Designing an antibody Fv against ribosomal protein bS16

The target was small ribosomal subunit protein bS16 from Candidatus Tagabacteria.

Target sequence: MLKIRLQRVGRSKDPSFRLILTDSRKPPRSGKRLELLGSYDARRGSPQFKTERIKHWLSKGAQTSETANNLLVDAKIIEGKKKKVR

Starting Fv, numbered sequentially along each chain: VH: QVHLVQSGAEVKEPGSSVTVSCKASGGSLEYVEISWVRQAPGQGLEWMGGIYPDDGQQTSAQRFQGRVTFTADESTTTVYMDLSSLRSDDTAVYYCARTGDDDDDDDDGDYLNALASWGQGTLVTVSS VL: EIVMTQSPATLSLSSGERATLSCRASRSVSIMLAWYQQKPGQAPRLLIYDASKRATGFSARFAGSGSGTEFTLTISSLQSEDSAIYYCQQIFPVNLLTFGQGTKVEIK

Here is the predicted structure of the unmutated complex.
């Protein structure tokens, strides 16, 4: 399954995030990381997204995590309702 | 291991165009960007742009807008850079480079945007 | 556009000394910073990615550090084969993949 999700990076007390394409179906790796789609710092709210690559993978049926969906809706890259995030 | 092999050196007149090819072997071009980086004699590295061969999406640095075009032939795993309206300050070594595949499954790093594999370079000389 | 600034321009040291190379980004790039080594007549070679992760084929003498806007490459015991130009590059998505101007490391 191709999935667009956040990957936490940076130091534990100053984390930032990457938006990545993964494939959870491919052994031997758990959620093989395939492509970097963007960067996001939740505290600064300044996302940087490869919009046309994201749209390409969504058109190929890639799924989004709840947090990734909400960031993409806020960035107006996709339409739809924001999902409840725990 | 991915290997990138570029076409040979070229000598060009001002106002002409050049095409540099970059053939990849040893890996898929799905998910990856092939970047083009040039280096004028005695100067630093300058990113020119790149292409995603799997869907043809490309980006060029603004200073090359209108002069550079990238194309890809996924069936031969070859990408091309076409630079037009050449001038003497376009004399440089032109490199293709690709982002790496993340071979380490638990690493929190991102090899995916770093230029992990480089071609040997192609000298393009534009006579003055 | 993110401007990458390296210092010093040239670093002349004796074999066995510790080399320290600096790279500054004009705005934060998080840990999305790479270092490259380029020897005369060769293509650049990826040395460090994600600010601190060492690429395959480089000795543990090479160490990268930093995040945000300030980054450092350290060579803990300089060897003759380390004589090269070192470039930092921000690898932040959607921006130009801009390089610093380079630091030349030479052995006295």

All structures and effects on binding described here were computed by a prediction model, and none was measured in a laboratory.

1. The replacement E30N, in heavy-chain CDR-H1, left predicted affinity essentially unchanged. Heavy-chain Glu30 had only grazed target Trp57, and the shorter, neutral asparagine made no lasting contact. Elsewhere, light-chain Ile31 lost its packing against target Val9. The glutamate's charge seemed to contribute little at this edge of the interface, and the starting design remained the running best.

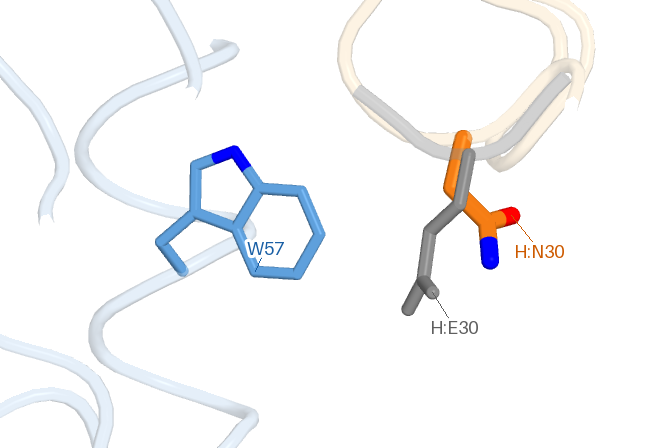
Heavy-chain E30N beside target Trp57, with the old side chain in gray, the new one in orange and the target residue in blue. Here and below, any dashes link polar atoms that lie close in one sampled model; a bond that most other predictions lack is treated as absent in the text.

2. With Q57I in heavy-chain CDR-H2, predicted affinity increased. Heavy-chain Gln57 had lain against Glu52 and Arg53 in a target helix and hydrogen-bonded to their backbone. Isoleucine gave up the hydrogen bonding but still packed against both residues. Although glutamate and arginine end in charged groups, their stems are hydrocarbon, and a compact nonpolar side chain probably suited those stems better than a flexible amide did. This candidate became the running best, and Q57I was carried forward.

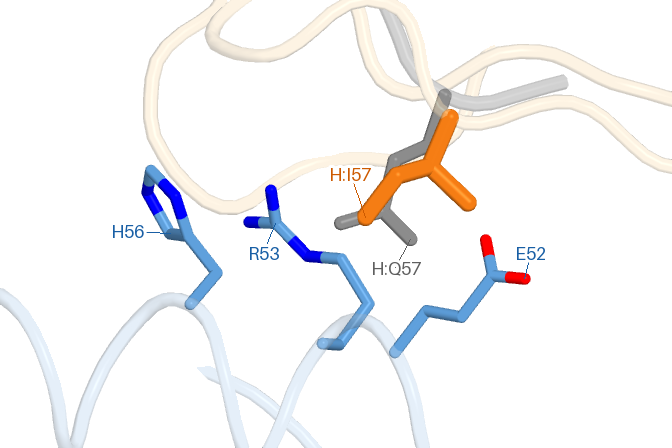
Heavy-chain Q57I with target Glu52, Arg53 and His56.

3. The heavy-chain replacements Y52D and D55L, both in CDR-H2, together decreased predicted affinity sharply. In the running best, heavy-chain Tyr52 hydrogen-bonded to target Lys50 and rested against target Arg53, while heavy-chain Asp55 formed a salt bridge with that arginine and packed against it and target His56. The candidate could not be placed on the target with confidence, so its new contacts were unknown. Losing an aromatic surface and a well-placed carboxylate around the same arginine was a plausible cause, though the two effects could not be separated. Neither replacement was kept.

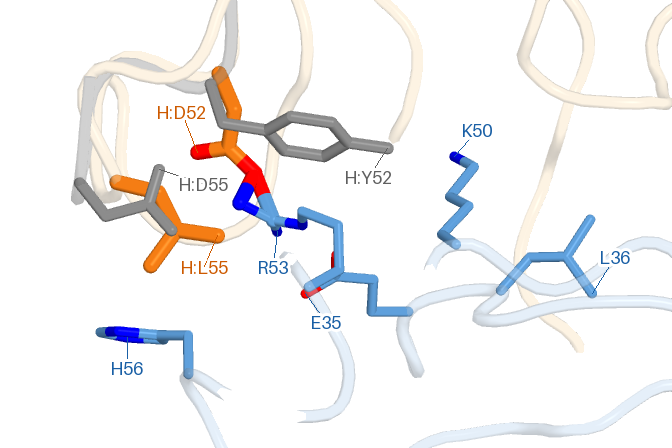
Heavy-chain Y52D and D55L with target Glu35, Leu36, Lys50, Arg53 and His56.

4. Y31I, in heavy-chain CDR-H1, produced a large decrease in predicted affinity. Heavy-chain Tyr31 had covered a hydrophobic patch formed by target Leu21, Leu34 and Trp57. Isoleucine still touched Leu34 and Trp57 but no longer reached Leu21. Nearby, heavy-chain Asp55 exchanged its packing on target Arg53 for a hydrogen bond to target His56. Nonpolar character alone was evidently not enough here, and the patch appeared to need the length and broad face of the ring. The tyrosine was retained.

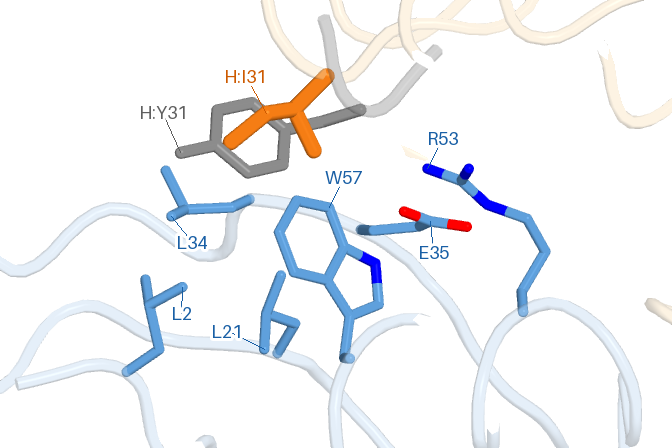
Heavy-chain Y31I among target residues including Leu21, Leu34 and Trp57.

5. Predicted affinity held steady after D108Q in heavy-chain CDR-H3. Heavy-chain Asp108 had made a hydrogen bond through its backbone to target Arg33, whereas glutamine only brushed target Lys32 and Arg33. Light-chain Met32 gained packing against target Leu36. The old contact had not used the carboxylate, which may explain why the charge could be removed without evident cost. The running best did not change.

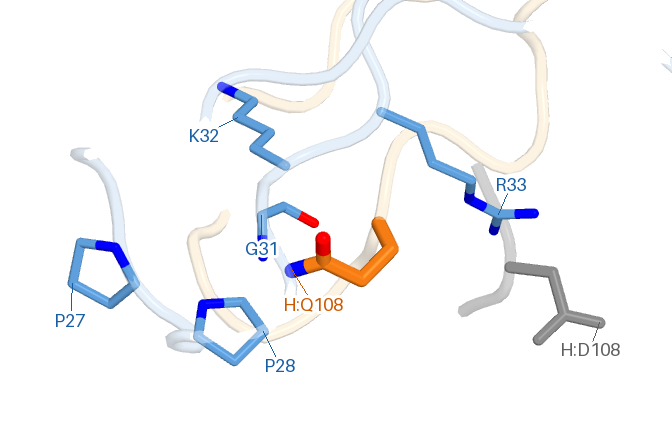
Heavy-chain D108Q near target Lys32 and Arg33, with the old binder laid onto the new pose.

6. Combining heavy-chain G109E, in CDR-H3, with light-chain F92Y, in CDR-L3, made no appreciable difference to predicted affinity. Heavy-chain Gly109 had been in marginal contact with target Arg33, and glutamate found no stable partner. Light-chain Phe92 had packed against target Leu36, Gly38, Ser39, Gln48 and Lys50. Tyrosine kept only Ser39 and Gln48 of these, but added a hydrogen bond to Ser39. In addition, heavy-chain Asp108 formed a salt bridge with target Arg33, and light-chain Met32 packed against target Arg18. The new contacts may have balanced the lost packing, and neither replacement was adopted.

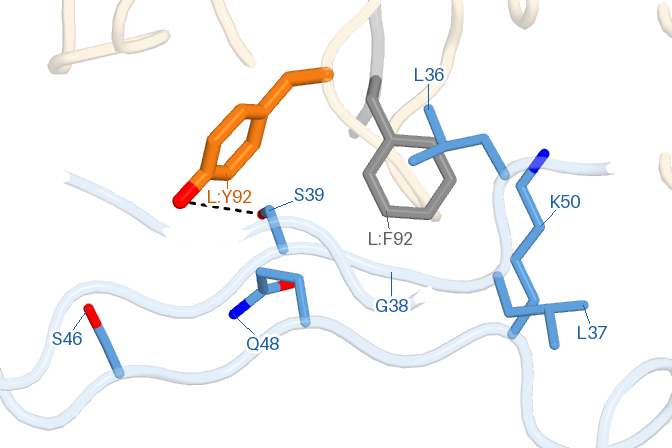
Light-chain F92Y with target residues including Leu36, Gly38, Ser39, Gln48 and Lys50.

7. Predicted affinity decreased when heavy-chain D105E, in CDR-H3, was paired with light-chain S30L, in CDR-L1. The backbone of heavy-chain Asp105 had hydrogen-bonded to target Arg29, but the glutamate held no consistent contact. Light-chain Ser30 had hydrogen-bonded to target Ser16. Leucine, which has no hydroxyl, lay against target Asp41 instead, and light-chain Ile31 lost its packing on target Val9. A nonpolar group beside a carboxylate was probably a poor exchange for a hydrogen bond, although this candidate alone could not show which replacement was responsible. Both were dropped.

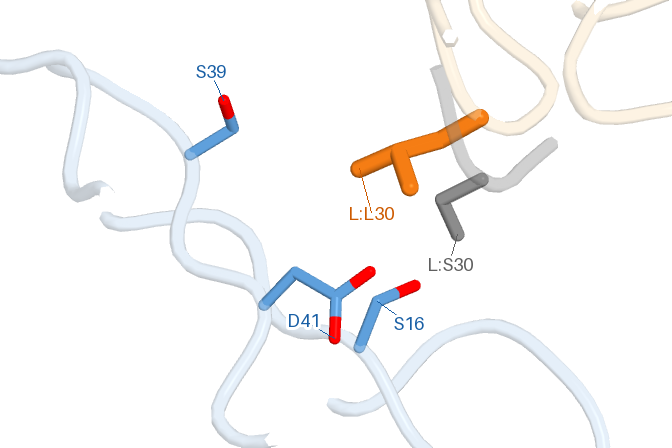
Light-chain S30L with target Ser16, Ser39 and Asp41.

8. Heavy-chain D108E, in CDR-H3, and light-chain D50Q, in CDR-L2, jointly decreased predicted affinity. The glutamate at heavy-chain position 108 lost the backbone hydrogen bond to target Arg33. Light-chain Asp50 had formed a salt bridge with Arg18 on a target strand, and the neutral glutamine scarcely reached that arginine. Heavy-chain Leu112 gained packing against target Arg18. Since candidate 5 had lost the same backbone bond without penalty, the broken salt bridge was the likelier cause, but D50Q was not tested alone. The running best kept both aspartates.

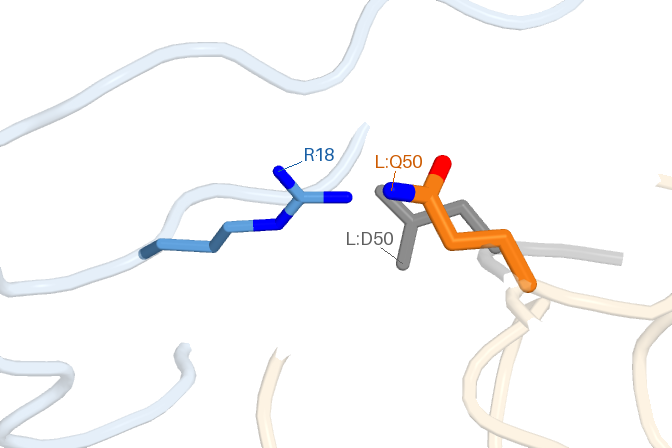
Light-chain D50Q beside target Arg18.

9. The heavy-chain CDR-H3 replacement L112I gave about the same predicted affinity as the running best. Heavy-chain Leu112 had packed against target Arg33 and Glu35, while isoleucine, which branches closer to the backbone, made no persistent contact. The adjacent heavy-chain Tyr111 now packed against target Leu34 and Leu36, and light-chain Ser67, in the framework, gained a hydrogen bond to target Asp14. These new contacts may have made up for what the leucine had supplied. The replacement was not carried forward.

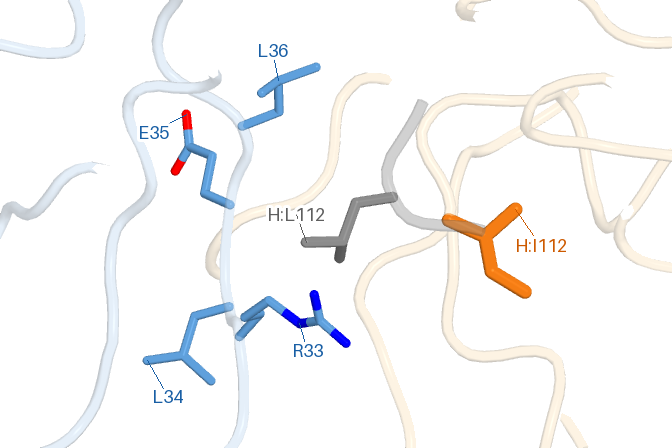
Heavy-chain L112I with target Arg33, Leu34, Glu35 and Leu36.

10. A steep decrease in predicted affinity followed the heavy-chain replacements E30P, in CDR-H1, and D55Q, in CDR-H2. Heavy-chain Glu30 had only skimmed target Trp57, whereas heavy-chain Asp55 had a salt bridge with target Arg53 and packed against Arg53 and His56. No reliable bound arrangement emerged for this candidate. As in candidate 3, position 55 had lost its negative charge, which suggested that the salt bridge mattered. However, proline restricts the backbone and might have distorted CDR-H1 next to heavy-chain Tyr31, so the cause remained uncertain. Both replacements were discarded.

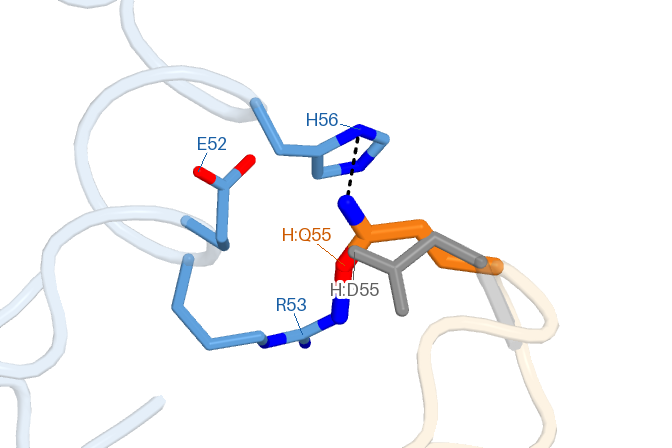
Heavy-chain D55Q with target Glu52, Arg53 and His56.

11. Y111P, in heavy-chain CDR-H3, had no clear effect on predicted affinity. Neither heavy-chain Tyr111 in the running best nor the proline that replaced it kept regular contact with the target. Even a drastic change of side chain was tolerated here, presumably because there was little interaction to lose. The running best still carried only Q57I.

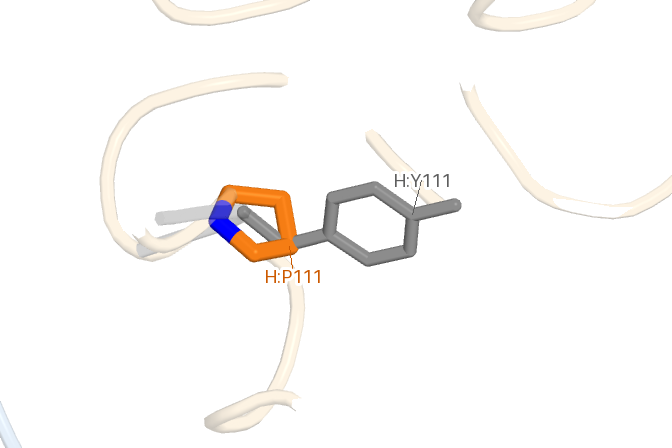
Heavy-chain Y111P, with no target residue close enough to be drawn.

12. Reversing a charge in heavy-chain CDR-H3 with D110R increased predicted affinity. Heavy-chain Asp110 had formed a salt bridge with target Arg18, and the arginine in its place made only glancing contact with target Leu34, so the direct contacts did not explain the gain. Around it, heavy-chain Asp107 formed a salt bridge with target Arg33, and heavy-chain Tyr111 packed against the same residue. Heavy-chain Asp55 again traded packing on target Arg53 for a hydrogen bond to target His56. One possibility was that a positive charge eased repulsion within this aspartate-rich loop and let it settle differently. D110R joined Q57I in the new running best.

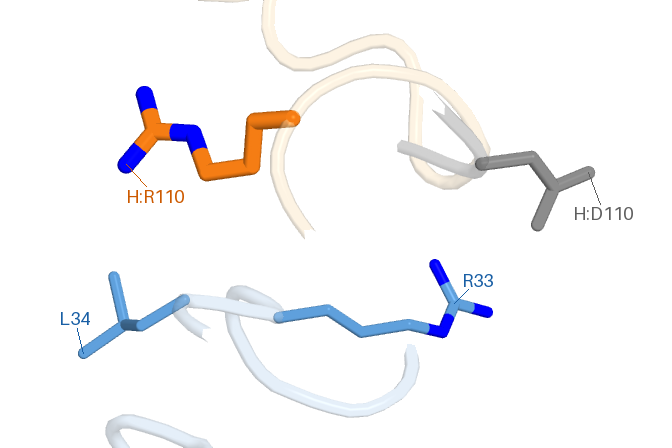
Heavy-chain D110R near target Arg33 and Leu34, with the old binder laid onto the new pose.

13. With D108N in heavy-chain CDR-H3, predicted affinity stayed level. In the current running best, heavy-chain Asp108 no longer had a stable contact with the target, and asparagine made none either. Heavy-chain Asp106 gained a salt bridge with target Arg33. Together with candidate 5, this suggested that position 108 needed no charge, perhaps because neighboring aspartates could pair with the arginine. The replacement was set aside.

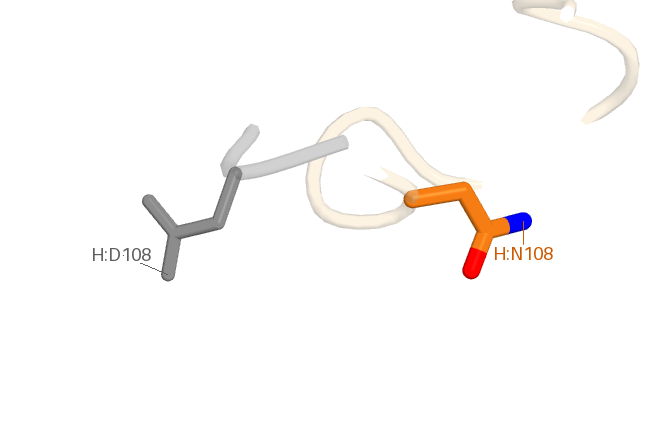
Heavy-chain D108N, with the old binder laid onto the new pose and no target residue near enough to be drawn.

14. Heavy-chain L112I, in CDR-H3, was tried again in the design containing D110R, and predicted affinity decreased. Heavy-chain Leu112 now packed against target Arg18, and isoleucine once more failed to hold a contact. Heavy-chain Tyr111 and Asn113 gained packing on target Leu36, but the salt bridge from heavy-chain Asp107 to target Arg33 disappeared, as did the hydrogen bond from heavy-chain Asn113 to target Lys50. These further losses may explain why a replacement that was neutral in candidate 9 was costly here. The leucine stayed.

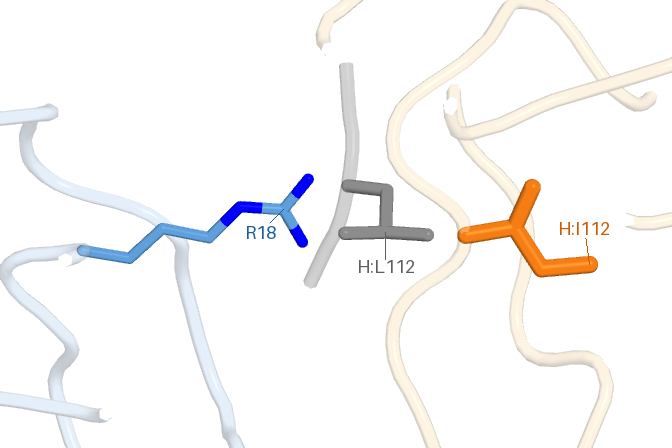
Heavy-chain L112I beside target Arg18.

15. On its own, S30L in light-chain CDR-L1 decreased predicted affinity. The hydrogen bond from light-chain Ser30 to target Ser16 was lost, and leucine made only faint contact with target Ser16 and Ser39. Light-chain Phe92 also stopped packing against target Leu36 and Gly38. The result agreed with candidate 7 and suggested that this polar site suited a small hydroxyl better than a bulky hydrocarbon. The serine was preserved.

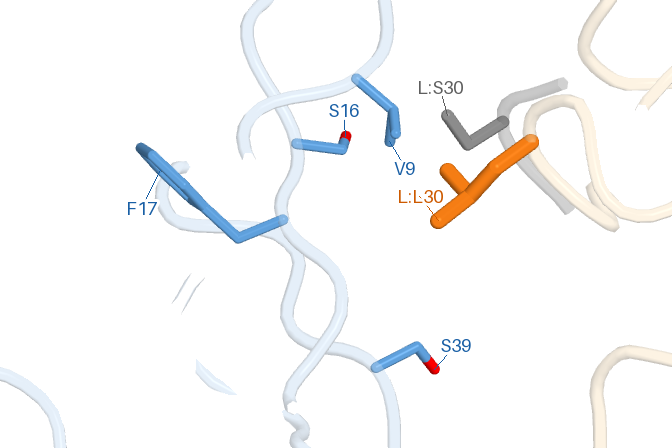
Light-chain S30L with target Val9, Ser16, Phe17 and Ser39.

16. Heavy-chain D101N, in CDR-H3, together with light-chain P93D, in CDR-L3, increased predicted affinity. Neither residue at heavy-chain position 101 made sustained contact with the target. Light-chain Pro93 had just reached target Gln48, whereas aspartate packed against it. Light-chain Phe92 lost packing on target Leu36 and Gly38 but gained it on Tyr40, and light-chain Val94 took up contact with target Leu36. Heavy-chain Tyr52 gained packing on target Lys50, while heavy-chain Asn113 lost its hydrogen bond to that lysine. Removing the proline may have let CDR-L3 fit more closely, but neither replacement could be credited separately. Both entered the running best.

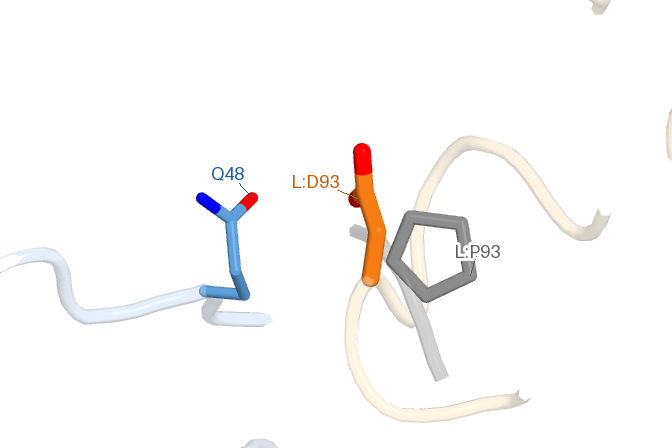
Light-chain P93D beside target Gln48.

Candidate 16 was the best design overall. It carried heavy-chain Q57I, D101N and D110R with light-chain P93D. Its predicted affinity was far higher than that of the starting design, and its interface was modelled with confidence.

Final Fv: VH: QVHLVQSGAEVKEPGSSVTVSCKASGGSLEYVEISWVRQAPGQGLEWMGGIYPDDGIQTSAQRFQGRVTFTADESTTTVYMDLSSLRSDDTAVYYCARTGNDDDDDDDGRYLNALASWGQGTLVTVSS VL: EIVMTQSPATLSLSSGERATLSCRASRSVSIMLAWYQQKPGQAPRLLIYDASKRATGFSARFAGSGSGTEFTLTISSLQSEDSAIYYCQQIFDVNLLTFGQGTKVEIK

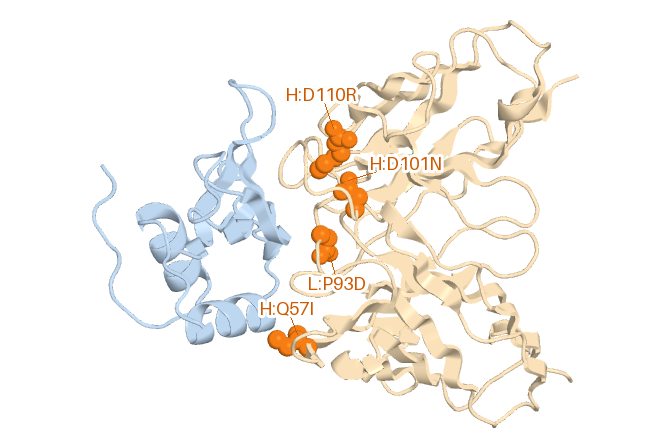
The whole final complex, with the target in pale blue, the binder in pale orange and the side chains that differ from the start as orange spheres.

Against this target, the predictions favored a large aromatic side chain at heavy-chain position 31, spanning target Leu21, Leu34 and Trp57. Around target Arg53, they favored nonpolar packing from heavy-chain Ile57 alongside the ring of Tyr52 and the salt bridges of Asp54 and Asp55. The evidence for heavy-chain Tyr52 and Asp55 came only from paired replacements, and Asp54 was never varied.

In the light chain, the predictions favored a small hydrogen-bonding residue at position 30 facing target Ser16, and probably an acid at position 50 facing target Arg18. Light-chain Phe92, Asp93 and Val94 together covered target Leu36, Gly38 to Asp41 and Gln48 to Lys50 in the final model. Heavy-chain CDR-H3 did not need all its negative charge, even against a basic target: arginine was preferred to aspartate at position 110, and position 108 accepted neutral amides.

The changes to avoid, as predicted, were shrinking heavy-chain Tyr31 to isoleucine, placing leucine at light-chain position 30, and exchanging heavy-chain Leu112 for isoleucine once Arg110 was present. With less certainty, the predictions also weighed against neutralizing the aspartates at heavy-chain position 55 and light-chain position 50, which paired with target Arg53 and Arg18.